A tryptophan in a loop, with a phenylalanine right beside it, is the landmark of this site on a bacterial diphthamide synthase domain-containing protein. The binder is a helical minibinder of 90 residues.

Target: MKIISSWSGGKDSCLACFKAMQQSHEISCLLNFISEETKRGCFHGIDSKLMKAQSDAIGIPICQNEVSADMAEYEKEFKSAVLNLKKEDINGIVFGDIYLLEHTNWVDRVCGEIGIKPLEPLWNLKPENIANEFIDLGFKAIIVSAKADLFDDTFIGREFDKDAVRFLIEKKICPCGENGEFHTFVYDGPIFKKKIKITKTEKIFKDGFWKHWFLDLKEYYMEEK

Starting binder: MSLTPEERAAVEKFRVAVDDYEAGKDVSLSDLYRLAKEVEKAMANSENPEARNTVKAGMEDLADSVGASMGDFKTLYIDMAKEMVRLANQ

Every structure here is computed, and every statement about binding is a prediction from a modelled interface, never a measurement. Binder helices 3 and 4 meet that aromatic pair, target F209 and W210, while helix 2 lies against target A69 to A72. Each variant is compared with the reference, the best design so far.

What does L62F do in helix 3, where the leucine only grazes target A69?

Result: The variant is predicted to bind more weakly and is set aside. The complex can no longer be modelled with confidence, perhaps because the ring needs more room than this position offers.

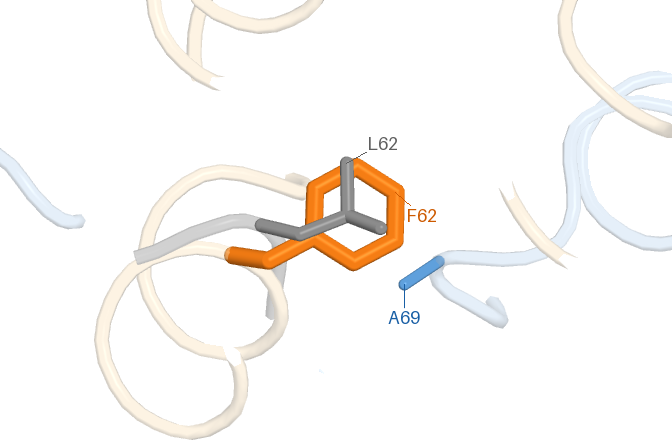
L62F near target A69, with the old side chain gray, the new one orange and target residues blue. Here and below, any dashes link polar atoms that lie close in one sampled model; a bond that most other predictions lack is treated as absent in the text.

What if G58V and M70W come together? The glycine in helix 3 hardly reaches target F209, and the methionine in helix 4 rests on target M71, H103 and W106.

Result: Predicted binding tightens, and this becomes the reference. Binder V58 packs against target F209, while binder W70 keeps the methionine's partners and adds a hydrogen bond to target H103. Both plausibly fill hydrophobic space, though this variant cannot divide the credit.

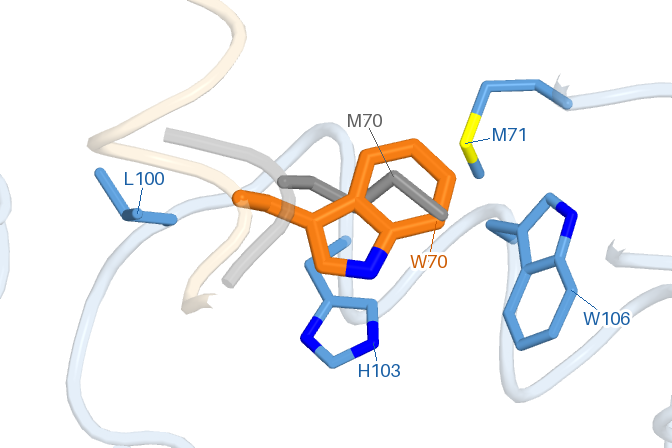
M70W with target M71, L100, H103 and W106.

How do S30T and L76S fare? The serine in helix 2 touches target M71, and the leucine in helix 4 lies on target F209 and W210.

Result: The pair is predicted to bind more weakly and is dropped. Binder T30 now touches target A72, and binder S76 keeps W210 but loses F209. A small polar group probably covers these rings poorly, although S30T may contribute.

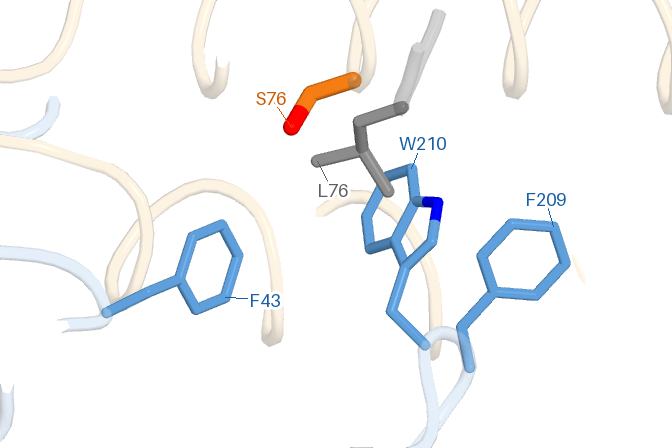
L76S with target F43, F209 and W210.

What happens with D72A, in helix 4, where the aspartate touches target F43 and hydrogen-bonds to target H183?

Result: Predicted binding is essentially unchanged, so the reference stands. The alanine only brushes its neighbours, which suggests that the hydrogen bond adds little net strength.

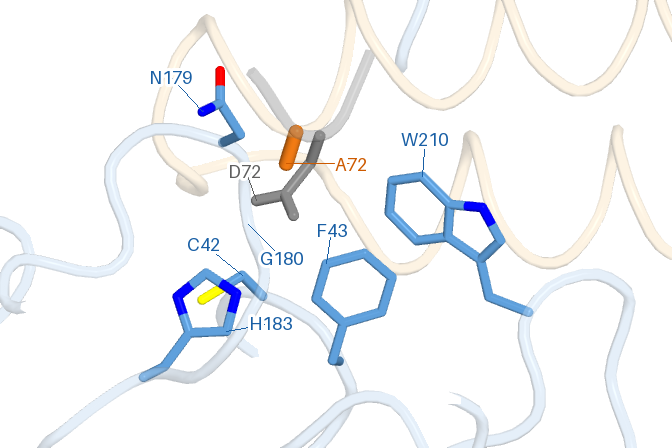
D72A with target F43, N179, H183 and W210.

What about F73D with K74E, both in helix 4? The phenylalanine skims target M71, and the lysine forms a salt bridge with target E102.

Result: Weaker binding is predicted, and neither is kept. Binder D73 just reaches target A69, and binder E74 has no lasting partner. Facing target E102 with an acid is a likely cost, though losing the ring may also matter.

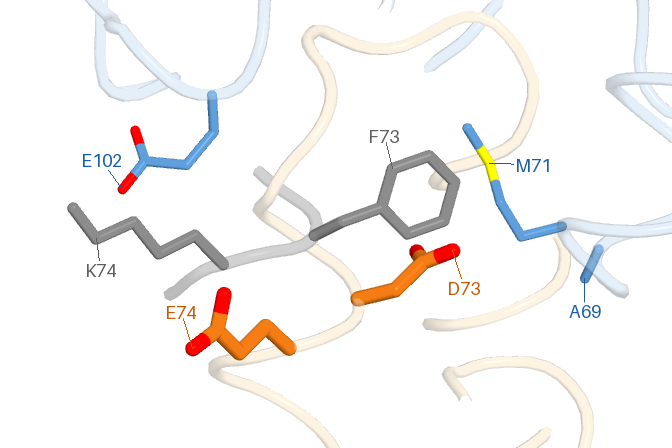
K74E and F73D with target A69, M71 and E102.

How does A68S fare in the loop between helices 3 and 4, where the alanine sits against target C42?

Result: The variant is predicted to bind about as tightly and is not adopted. Serine makes the same contact, and its hydroxyl apparently adds nothing.

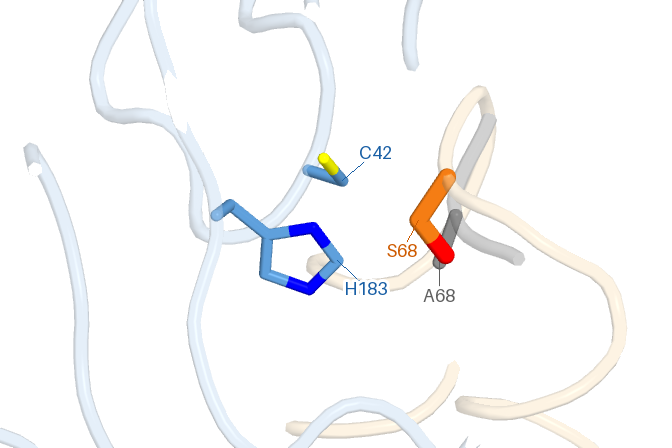
A68S with target C42 and H183.

What follows from D79T in helix 4, where the aspartate touches target F209 and hydrogen-bonds to target W210?

Result: Predicted binding weakens, and the aspartate stays. Threonine still meets F209 but lacks the hydrogen bond, and binder D61 slips off F209. Either loss could be responsible.

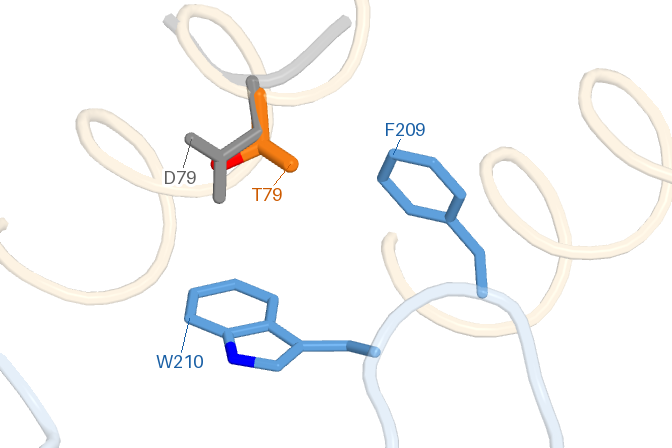
D79T with target F209 and W210.

And D64W together with D79N? The first aspartate, in helix 3, forms a salt bridge with target K206; the second contacts target F209 and W210.

Result: This variant is predicted to bind more weakly and is discarded. No reliable arrangement of the complex emerges. Trading a charge partner for a bulky ring could explain that, but the substitutions are not separated.

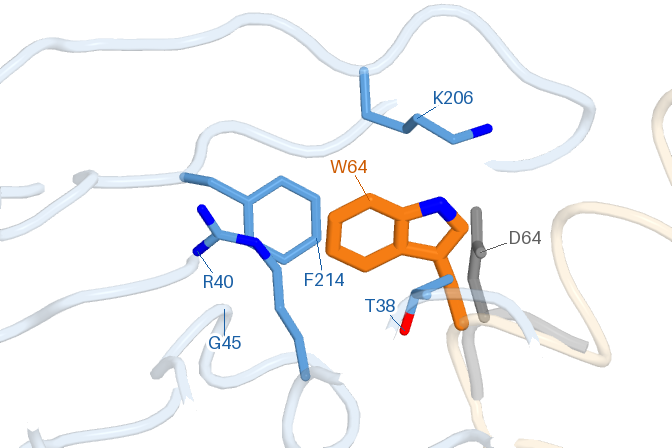
D64W with target T38, R40 and K206.

What does T75A do in helix 4, where the threonine leans on target W210?

Result: The prediction hardly moves, and the reference holds. Alanine reaches W210 too, so the threonine's extra atoms seem dispensable.

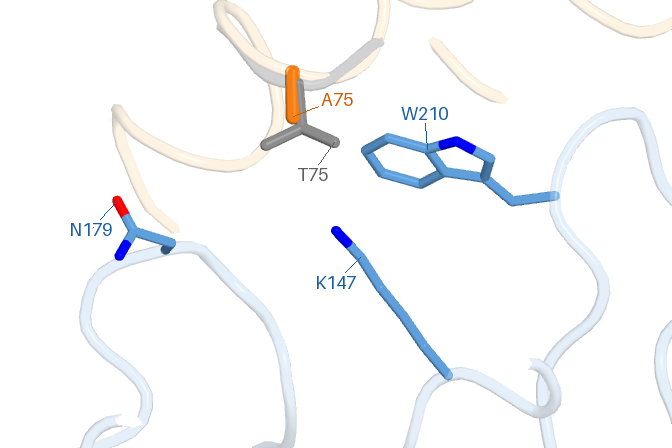
T75A with target K147, N179 and W210.

What if Y33K accompanies W70V? The tyrosine in helix 2 covers target A69 and D70; the tryptophan packs against target M71, H103 and W106 and hydrogen-bonds to H103.

Result: The pair is predicted to bind far more weakly and is rejected. The binder's placement becomes uncertain. Removing both aromatic side chains probably strips away much packing, in shares that remain unknown.

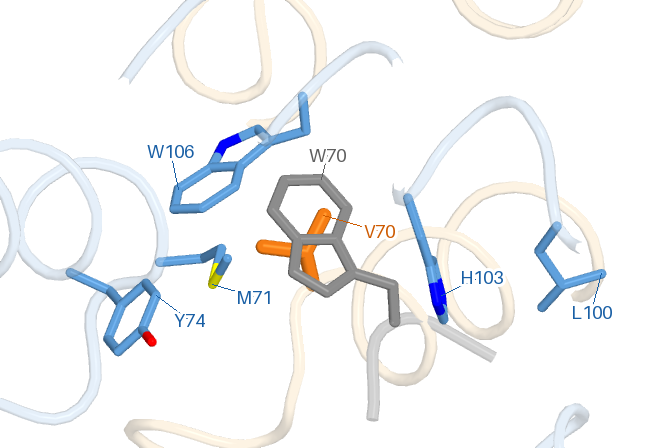
W70V with target M71, Y74, H103 and W106.

How does V66A fare in the loop after helix 3? The valine touches target S35, V67, S68 and A69, and its backbone hydrogen-bonds to that of target C42.

Result: Tighter binding is predicted, making this the new reference. Alanine keeps the packing partners, and binder L62 and F73 now settle against target A69. The smaller side chain may let the surfaces sit closer. The hydrogen bond from binder D79 to target W210 disappears, so it is apparently not essential.

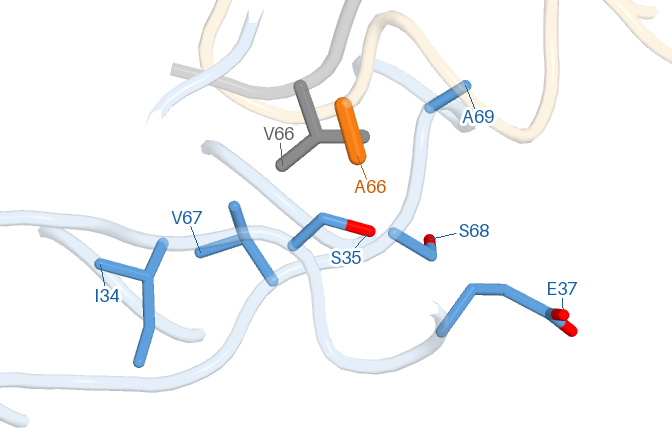
V66A with target S35, V67, S68 and A69.

What does A68S do on this reference, with the alanine still against target C42?

Result: Predicted binding stays level, and alanine is retained. This time the serine makes no persistent contact, suggesting that the position contributes little.

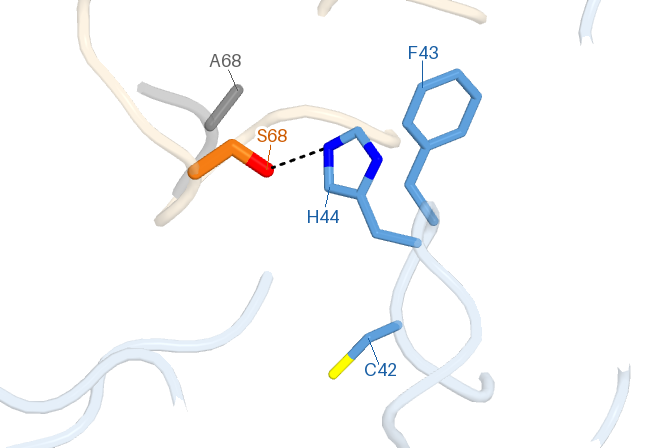
A68S with target C42, F43 and H44.

What about T75V, now that the threonine only brushes target K147, N179 and W210?

Result: The variant is predicted to bind more weakly and is left behind. Valine packs against W210, so the contacts do not explain the loss. Possibly a branched, wholly nonpolar group sits badly beside target K147 and N179.

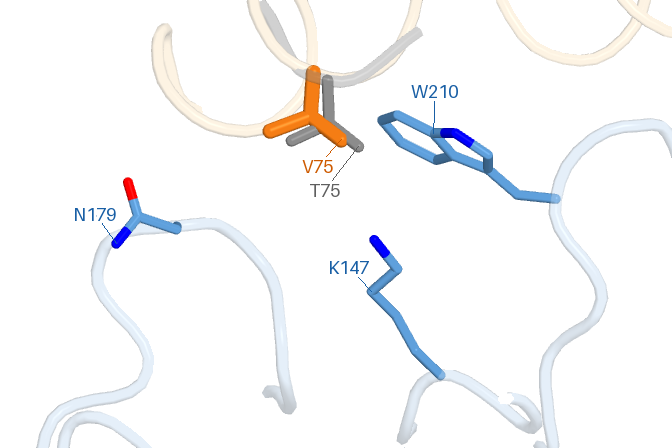
T75V with target K147, N179 and W210.

And T75A, replacing the same lightly engaged threonine?

Result: No real change in binding is predicted, so threonine remains. Alanine grazes the same target residues, consistent with a position that tolerates a smaller group.

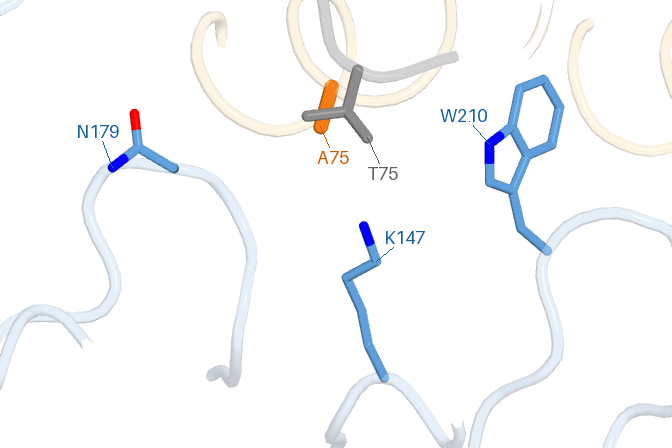
T75A with target K147, N179 and W210.

What comes of A66Y with D72R? The alanine lies on target S35 and V67 to A69; the aspartate touches target F43 and W210 and hydrogen-bonds to target H183.

Result: Predicted binding is weaker, and both are dropped. The tyrosine adds contact with target Y74 and a hydrogen bond to the backbone of target S68, while the arginine hydrogen-bonds to target H44 in place of H183. Binder L62 and F73 leave target A69, so bulk at position 66 may hold the surfaces apart, though the arginine could share the blame.

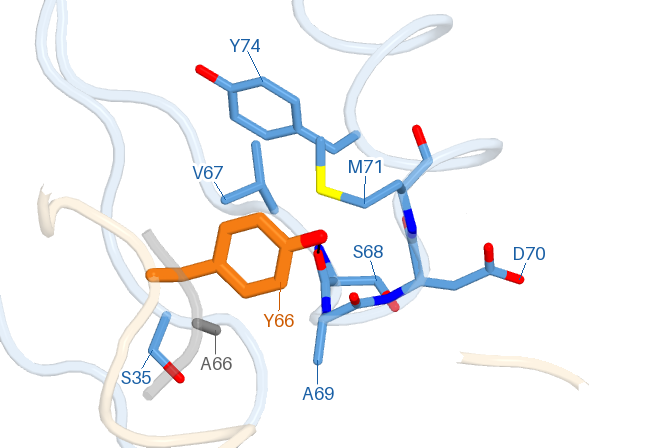
A66Y with target S35, S68, A69 and Y74.

What does S28E do in the loop before helix 2, where the serine has no consistent target contact?

Result: The variant is predicted to bind far more tightly and becomes the reference. The glutamate forms a salt bridge with target R109, which seems to outweigh the like charge of nearby target E75. Elsewhere, binder D64 gains a hydrogen bond to target H44.

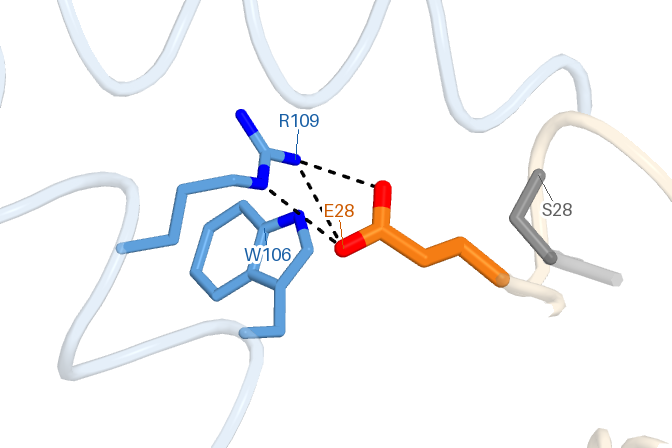
S28E with target W106 and R109.

What happens with W70M, which restores the starting residue where the tryptophan now packs against target M71, Y74, E102, H103 and W106?

Result: The reversal is predicted to bind more weakly, so tryptophan stays. Methionine reaches only H103 and W106. This isolates position 70 and suggests that the broad ring helps by spanning the patch.

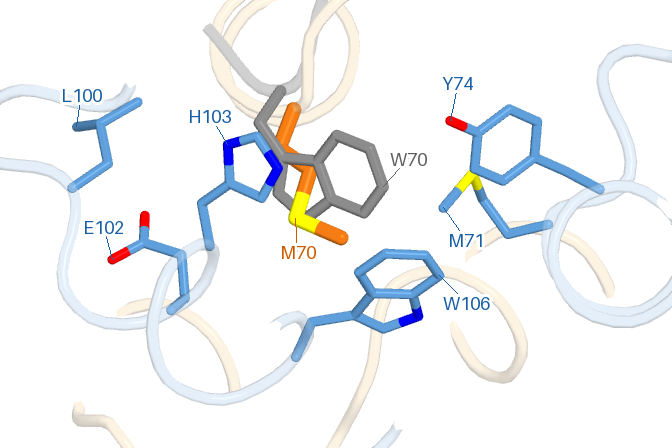
W70M with target M71, Y74, E102, H103 and W106.

The best design overall carries S28E, G58V, V66A and M70W. It is predicted to bind far more tightly than the start, with a confidently modelled interface.

Final binder: MSLTPEERAAVEKFRVAVDDYEAGKDVELSDLYRLAKEVEKAMANSENPEARNTVKAVMEDLADSAGASWGDFKTLYIDMAKEMVRLANQ

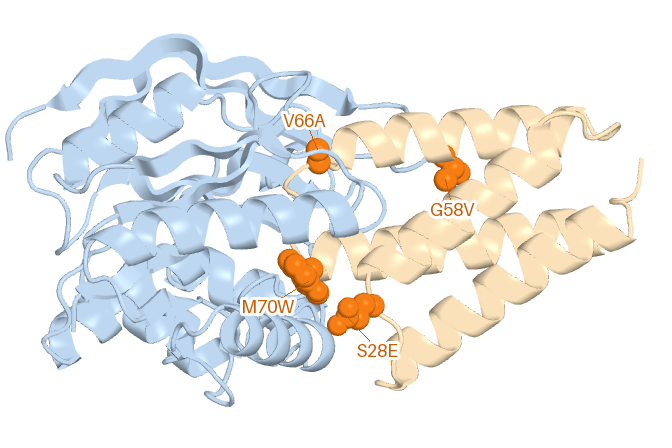
The final complex, with the target pale blue, the binder pale orange and side chains that differ from the start as orange spheres.

What, then, does this target want from a binder? The predictions favor tryptophan at position 70, across target M71, Y74, H103 and W106, glutamate at 28, facing target R109, and a small alanine at 66. Around target F209 and W210 they favor aspartate at 79 over threonine. The best design also has hydrophobic V58 and L76 there, and keeps Y33 on target A69 and D70, D64 opposite target K206, and K74 opposite target E102, although these positions change only in paired substitutions. Binder D61, which hydrogen-bonds to the backbone of target F209 and W210, is untested.

Position 68 tolerates serine, and 72 and 75 tolerate alanine. The predictions disfavor phenylalanine at 62, valine at 75 and methionine in place of the tryptophan at 70 and, on paired evidence only, bulky rings at 64 or 66 and acids at 73 and 74.